Binder mutations against a DUF4258 domain-containing protein

The target is a DUF4258 domain-containing protein from Thermodesulfobacteriota. Its site combines a strand open to backbone pairing, a largely hydrophobic sheet surface, and the adjoining helices and loops.

Target sequence: MTFNPAEEIDNEKAHSIIRDIVSGGEVIVSSHAKKRMIERRYSMQDVEHILTRGKITRKELKDTTHSWAYTIKGDDLEGDEGGVVTVIVSRQACAIITVLG

Starting binder, a 90-residue miniprotein: MSKFYDLPPFSEEELEDILKNGDKYKKIINELFKKAGNMDEFFELLKKRFGDNFATRVIFFFRSMGGKPYSIEELYKFLILQNKFFSEPQ

Computed backbone of the complex, before any changes:
């Protein structure tokens, strides 16, 4: 069975895949996302917390990855609302495109 | 920071190598695709052979092609597009 991230799936299923990736997979950080994390003072722990405990508030099919980009918003480790934009690379990896907040 | 790696832009030299040696790249990529039973396995095989950056970009490219035949020129153009995307503010 071939995973096709360009196929639209419901938010519940997408979030389950993302949580599995955070639990036992790889979280890849783009150059832009790394810069944004430094500016926002987010650790990887903040990113992982938002990815697992937050909610998907938006999804957008991006031409450059031909994949759905999911915006997940939730509380960071300090209790302030933040967001993470991520793309599923495989069942074992996701790429962080940027952080919000 | 727990686990962290970058998607650096391909240099002009790296892009030229892909075009110049396109038949070799395409042959290897296609062999790995045939060997893989799914896209997750394909990604792992690509990472082992070419490293994380190239592997990630090829996965995105294969999604854009949707199972259609591709040319190395199409891959080359897609890699250029991705250099901009991963470097730009979102």
């Amino acid at each position: 069975m071939t995973f096709n991230p360009a196929e639209e799936i419901d938010n519940e299923k997408a979030h389950s895949i993302i949580r599995d990736i955070v639990s036992g997979g790889e979280v890849i950080v783009s150059s832009h996302a790394k810069k944004r994390m430094i500016e926002r003072r987010y650790s990887m722990q903040d990113v992982e917390h938002i990815l697992t405990r937050g909610k998907i508030t938006r999804k957008e099919l991006k031409d450059t990855t031909h994949s759905w980009a999911y915006t997940i918003k939730g509380d960071d480790l300090e209790g302030d609302e933040g967001g993470v934009v991520t793309v599923i690379v495989s069942r074992q990896a996701c790429a962080i495109i940027t952080v919000l907040g | 920071m727990s686990k962290f790696y970058d998607l650096p832009p391909f240099s002009e030299e790296e892009l030229e190598d892909i075009l110049k040696n396109g038949d070799k790249y395409k042959k290897i990529i296609n062999e790995l695709f045939k060997k893989a039973g799914n896209m997750d396995e394909f990604f792992e095989l690509l990472k082992k052979r070419f490293g994380d950056n190239f592997a990630t970009r090829v996965i995105f490219f294969f999604r854009s092609m949707g199972g259609k035949p591709y040319s190395i020129e199409e891959l080359y153009k897609f890699l250029i597009l991705q250099n901009k995307f991963f470097s730009e503010p979102q």

The binder's short N-terminal strand pairs with the target at V29, helices 2 and 3 cover target V89, and helix 4 meets the loop carrying target T64. Every structure and binding outcome here is computed rather than measured. Each trial modifies the parent, meaning the best design so far.

Trial 1. F78L changes a helix 4 phenylalanine that rests against target T64. The predicted outcome is a loss of binding, and the parent stays. The variant cannot be placed reliably, so its contacts are unknown. An aromatic ring may support this helix better than the smaller leucine.

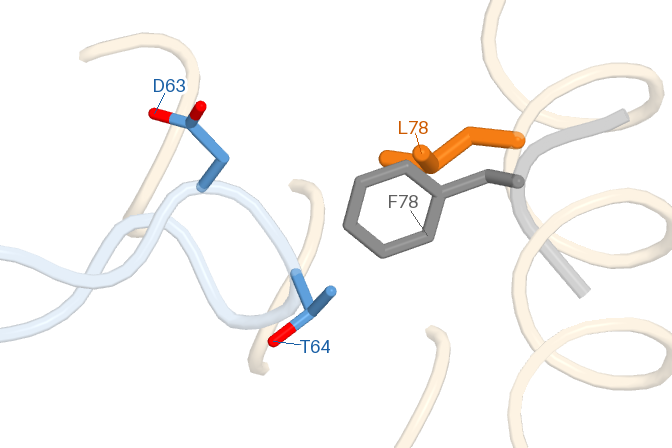
F78L overlaid on the parent's pose near target D63 and T64, with the old side chain gray, the new one orange and target residues blue. The close-ups each come from a single predicted structure, whose polar contacts are dashed; a bond that most other predictions lack is treated as absent in the text.

Trial 2. F43Y and R63M alter helices 2 and 3. Binder F43 touches target V89 and A93, while R63 contacts target P5 and V89 and hydrogen-bonds to S67 and the backbone of I88 and V89. If both are introduced, binding is expected to weaken, so neither is kept. No trustworthy pose emerges. Methionine cannot replace arginine's hydrogen bonds, and tyrosine brings a hydroxyl to a nonpolar patch; either could be responsible.

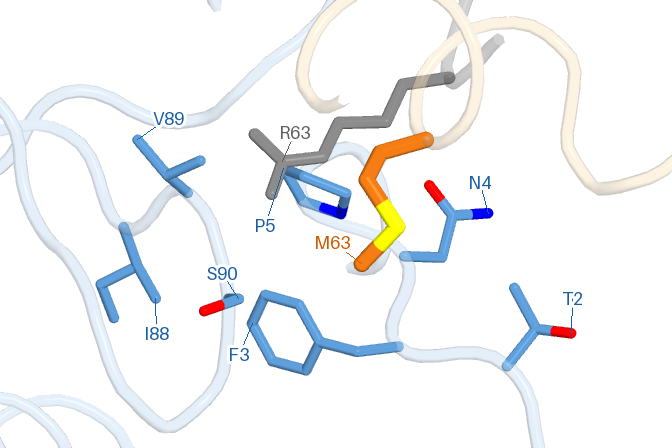
R63M near target P5, I88, V89 and S90.

Trial 3. S2A removes a hydroxyl in the N-terminal loop that hydrogen-bonds to target E48. Once it is in the sequence, predicted affinity is far higher, and the variant becomes the parent. Alanine sits against target V22 and pairs with its backbone. Binder Y5 gains a backbone bond to target V27, F43 reaches target S90, and D52 comes near target E26. Giving up the serine bond probably lets the strand pair more fully.

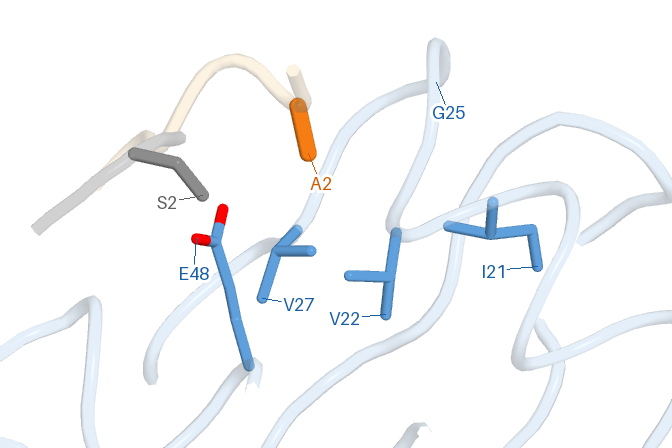
S2A near target V22, V27 and E48, with the earlier binder overlaid on the variant's pose.

Trial 4. L81K replaces a helix 4 leucine lying against target T64. The computed outcome is weaker binding, and leucine stays. Lysine still touches T64, but binder F33 and M39 lose contacts with the target's N-terminus, while N38 gains one. Charge may be unwelcome here, though the local contacts do not explain the loss.

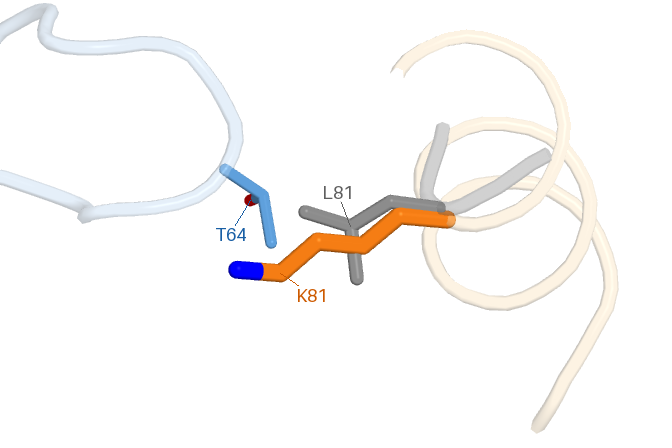
L81K beside target T64.

Trial 5. G66Y puts a ring on a loop glycine that grazes target F3 and P5. If it is introduced, modelled binding weakens, so the parent stands. Tyrosine does contact target P5 and A6, but the loop may need glycine's backbone freedom more than the extra packing.

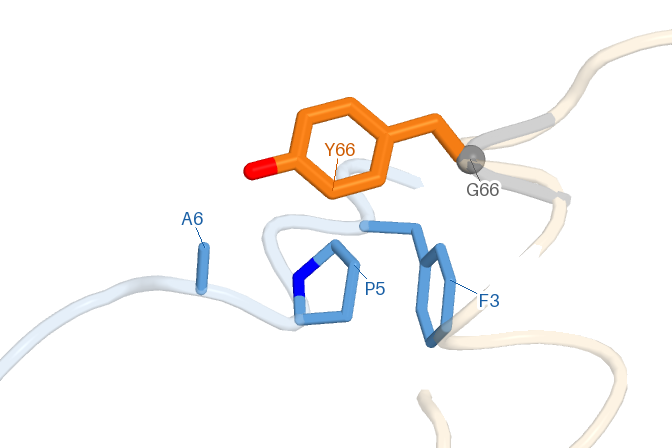
G66Y near target F3, P5 and A6.

Trial 6. Q82L replaces a helix 4 glutamine that hydrogen-bonds to the backbone of target T64. With leucine in the sequence, predicted affinity is far lower, and the variant is set aside. Its placement is too uncertain to read contacts. Leucine's side chain cannot make that bond, on which this parent may depend.

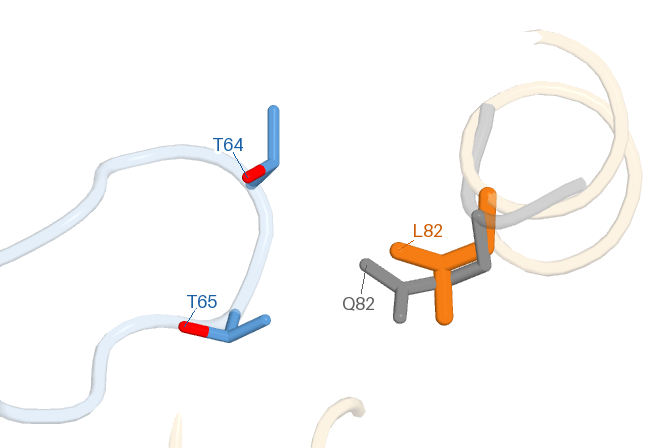
Q82L overlaid on the parent's pose near target T64 and T65.

Trial 7. D52I changes a helix 3 aspartate close to target E26, another negative charge. The predicted outcome is a large gain in binding, and the mutation is carried forward. Isoleucine packs against target E26 and I28, so the likely benefit is repulsion exchanged for nonpolar contact. Elsewhere, binder F86 reaches target T65, and Q82 loses its bond to target T64.

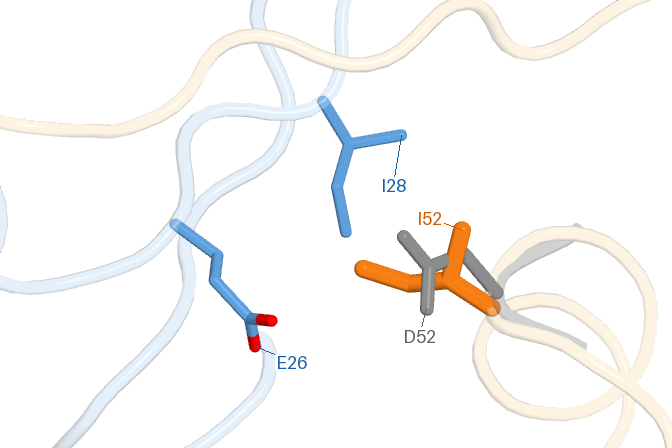
D52I beside target E26 and I28.

Trial 8. K3Q and F85L come together. In the binder strand, K3 pairs with the backbone of target G25 and V27; in helix 4, F85 touches target T64, T65 and I97. If both are introduced, binding is expected to stay about the same, and the parent remains. Glutamine keeps the pairing, which uses only main-chain atoms. Leucine retains just T64, while binder Q82 regains its bond, perhaps offsetting losses here and elsewhere.

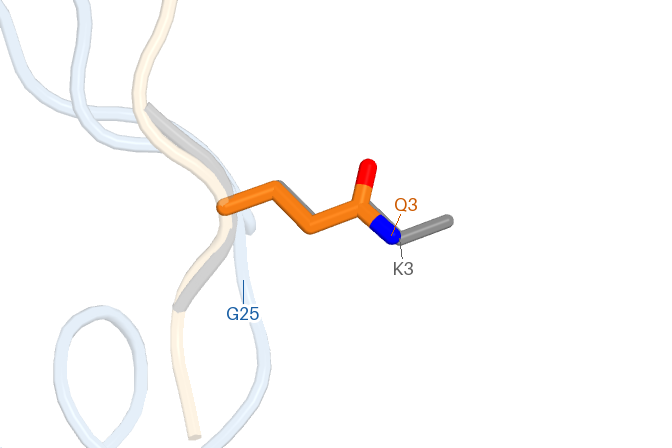
K3Q beside target G25.

Trial 9. G37K changes a loop residue that skims target M1, and Q82L a glutamine now only brushing target T64. Once both are present, predicted affinity is higher, making this the parent. Both new residues have only marginal target contact, although binder F86 gains a backbone hydrogen bond to target S31. Neither mutation can be credited alone. Q82L may be tolerable now because the bond it would have broken in trial 6 is already gone.

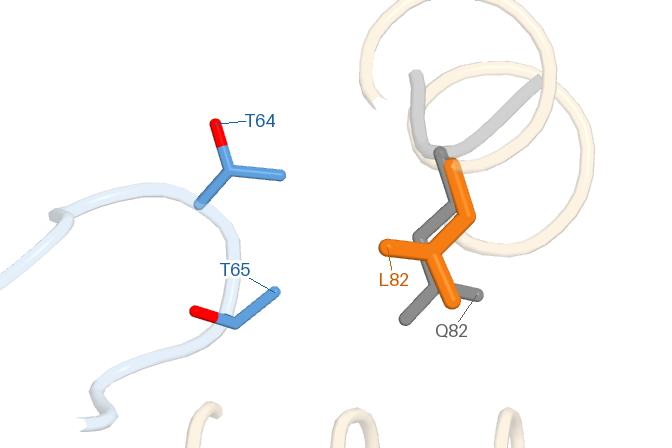
Q82L near target T64 and T65.

Trial 10. L7I and K37L alter two loops. Binder L7 lies on target I28 and pairs with the V29 backbone, while K37 hardly reaches target M1. The computed outcome is no real change in binding, and neither is kept. Isoleucine preserves both contacts and adds target S30, L37 stays peripheral, and binder F86 loses target I97. These shifts may cancel.

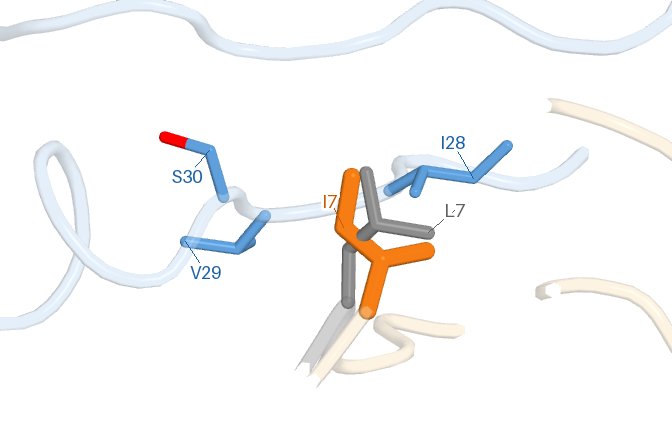
L7I near target I28, V29 and S30.

Trial 11. L82K replaces the helix 4 leucine at the fringe of target T64 and T65. If it is introduced, binding is predicted to weaken, so leucine stays. Lysine touches T64 and restores the bond to its backbone, but binder L81 loses target T64 and F85 loses target K62 and T65. The bond seems not to repay the disturbed packing.

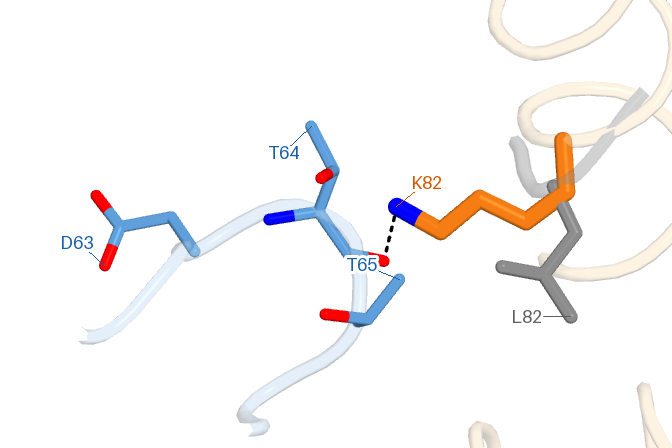
L82K near target D63, T64 and T65.

Trial 12. L7Y enlarges the loop leucine that meets target I28 and V29. With tyrosine in place, modelled affinity is essentially unchanged, and the parent stands. Like isoleucine, tyrosine adds target S30 and keeps the backbone pairing, suggesting that several bulky side chains serve equally.

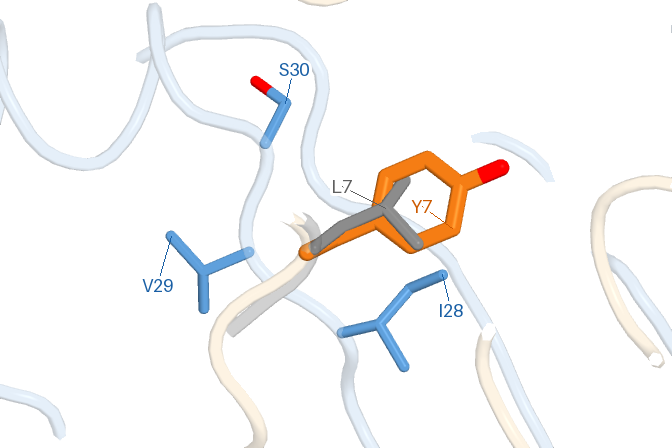
L7Y near target I28, V29 and S30.

Trial 13. F78Y adds a hydroxyl to the helix 4 ring, which in this parent only grazes target T64. The predicted outcome is no real change in binding, so phenylalanine stays. Tyrosine contacts T64 and hydrogen-bonds to its backbone, perhaps merely replacing a bond to water.

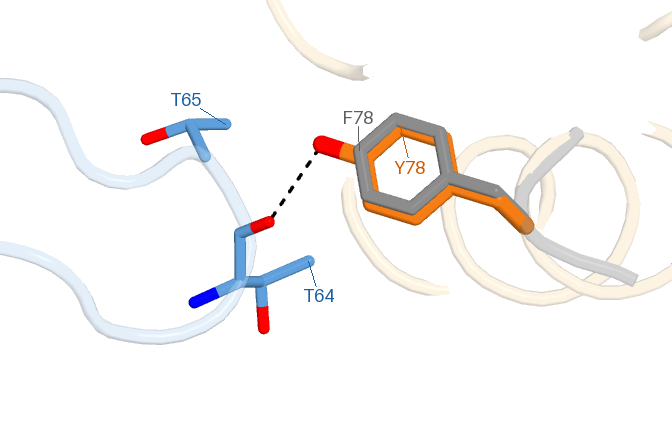
F78Y beside target T64 and T65.

Trial 14. E88L removes a charge from the C-terminal loop, in faint contact with target H32. If it is introduced, computed binding stays about the same, and it is not kept. Leucine hardly engages H32 either, so this position probably contributes little.

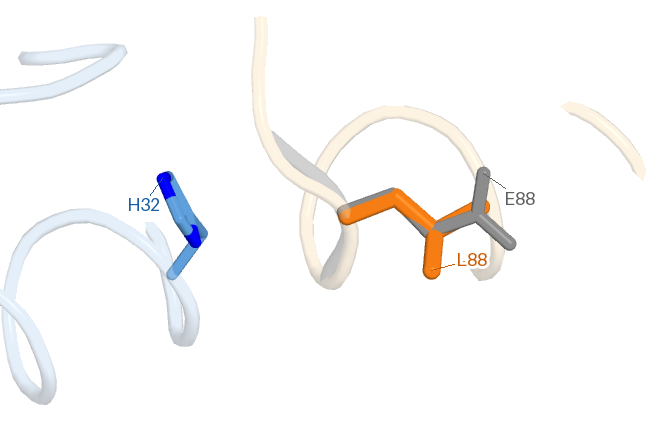
E88L beside target H32.

Trial 15. D40N neutralizes a helix 2 aspartate that leans on target R91 and hydrogen-bonds to its backbone. Once it is in the sequence, expected affinity is about the same, and the parent remains. Asparagine keeps both interactions, suggesting that the charge is dispensable.

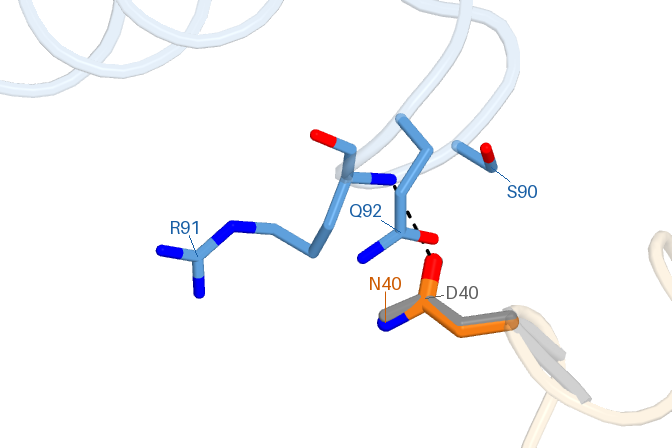
D40N near target S90, R91 and Q92.

Trial 16. F4Y changes the strand residue nestled among target V27, V29, M44, V47 and E48, and G67W a loop glycine brushing target F3. The predicted outcome is a loss of binding, and both are dropped. Tyrosine hydrogen-bonds to E48 but gives up V29 and V47, while tryptophan only skims target M1. Lost packing or a strained loop could contribute; this pair alone cannot separate them.

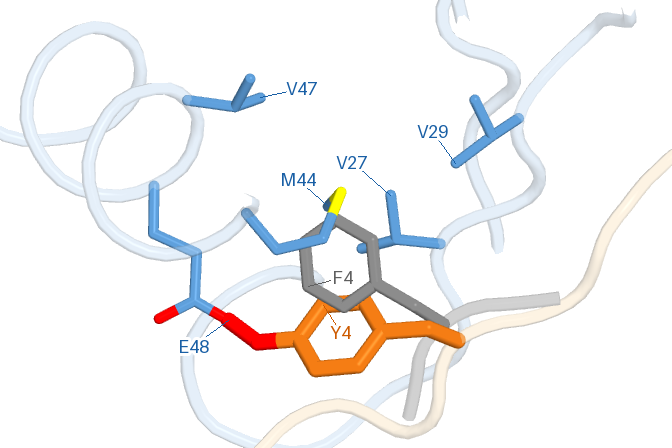
F4Y among target V27, V29, M44, V47 and E48.

Trial 17. I59L changes a helix 3 contact with target V89. F86L changes a helix 4 residue whose ring touches target S30 and I97 and whose backbone bonds to S31 and H32. If both are introduced, predicted binding holds about level, and the parent stays. The leucines keep all of these except I97, although binder T56 loses target I28 and V89. Nonpolar replacements appear adequate here.

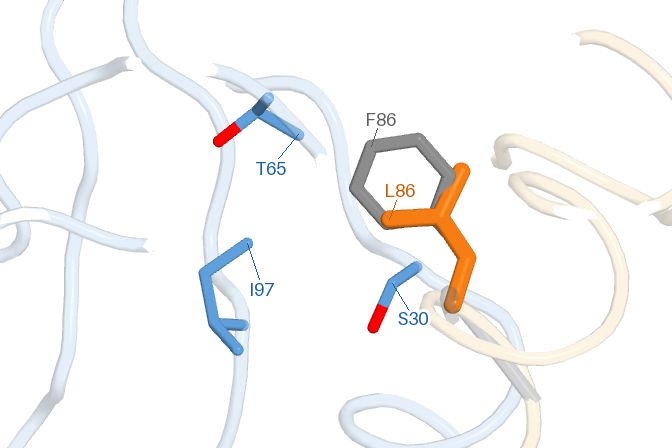
F86L near target S30, T65 and I97.

Trial 18. F4Y now comes alone, at the strand position packed between target V27, V29, M44, V47 and E48. With it in the sequence, modelled affinity is essentially unchanged, and phenylalanine stays. Tyrosine again trades V29 and V47 for a bond to E48, apparently evenly. The loss in trial 16 therefore points to G67W, alone or in combination.

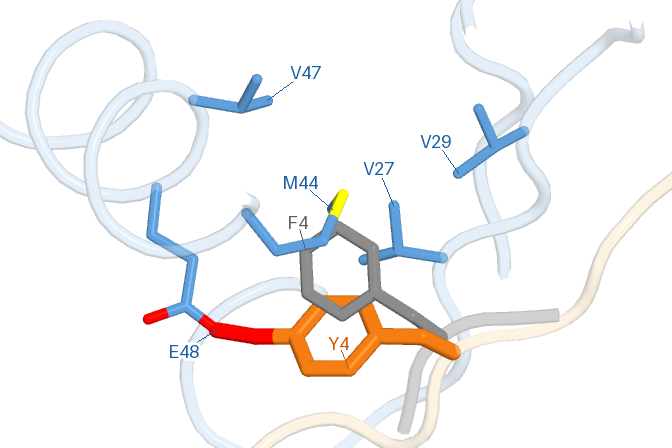
F4Y with target V27, V29, M44, V47 and E48.

The best design is that of trial 9, carrying S2A, G37K, D52I and Q82L. It is predicted to bind far better than the start.

Final sequence: MAKFYDLPPFSEEELEDILKNGDKYKKIINELFKKAKNMDEFFELLKKRFGINFATRVIFFFRSMGGKPYSIEELYKFLILLNKFFSEPQ

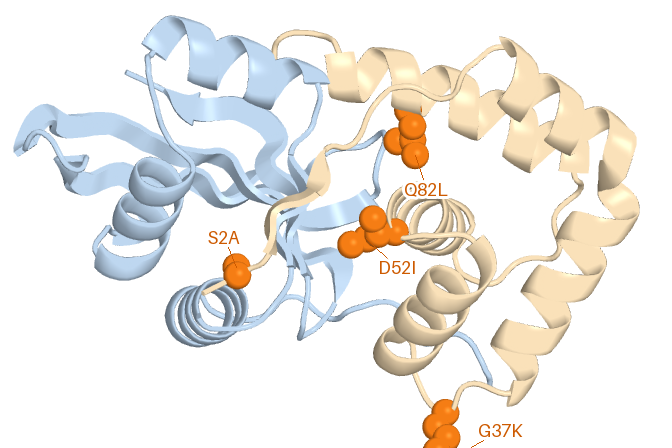
The final complex, with the target pale blue, the binder pale orange and side chains that differ from the start as orange spheres.

The predictions favor a binder whose N-terminal backbone pairs along the target from V22 to V29. That segment does best with alanine rather than serine at position 2, holds an aromatic ring at 4 against target V27 and M44, and accepts various bulky residues at 7. At binder position 52, a nonpolar side chain suits target E26 and I28 far better than an acid. Binder F43, I59 and F60 cover target V89, bordered by hydrogen bonds from R63 and from aspartate or asparagine at 40, and by a salt bridge from K47 to target E26.

Near target T64, the predictions favor an aromatic residue at binder position 78 and leucine over lysine at 81 and 82, although leucine at 82 succeeds only alongside D52I and G37K. They argue against large rings at binder glycine 66 and probably 67, and against making F43Y and R63M together. An added contact or hydrogen bond does not by itself improve predicted binding, particularly when existing packing is lost to make it.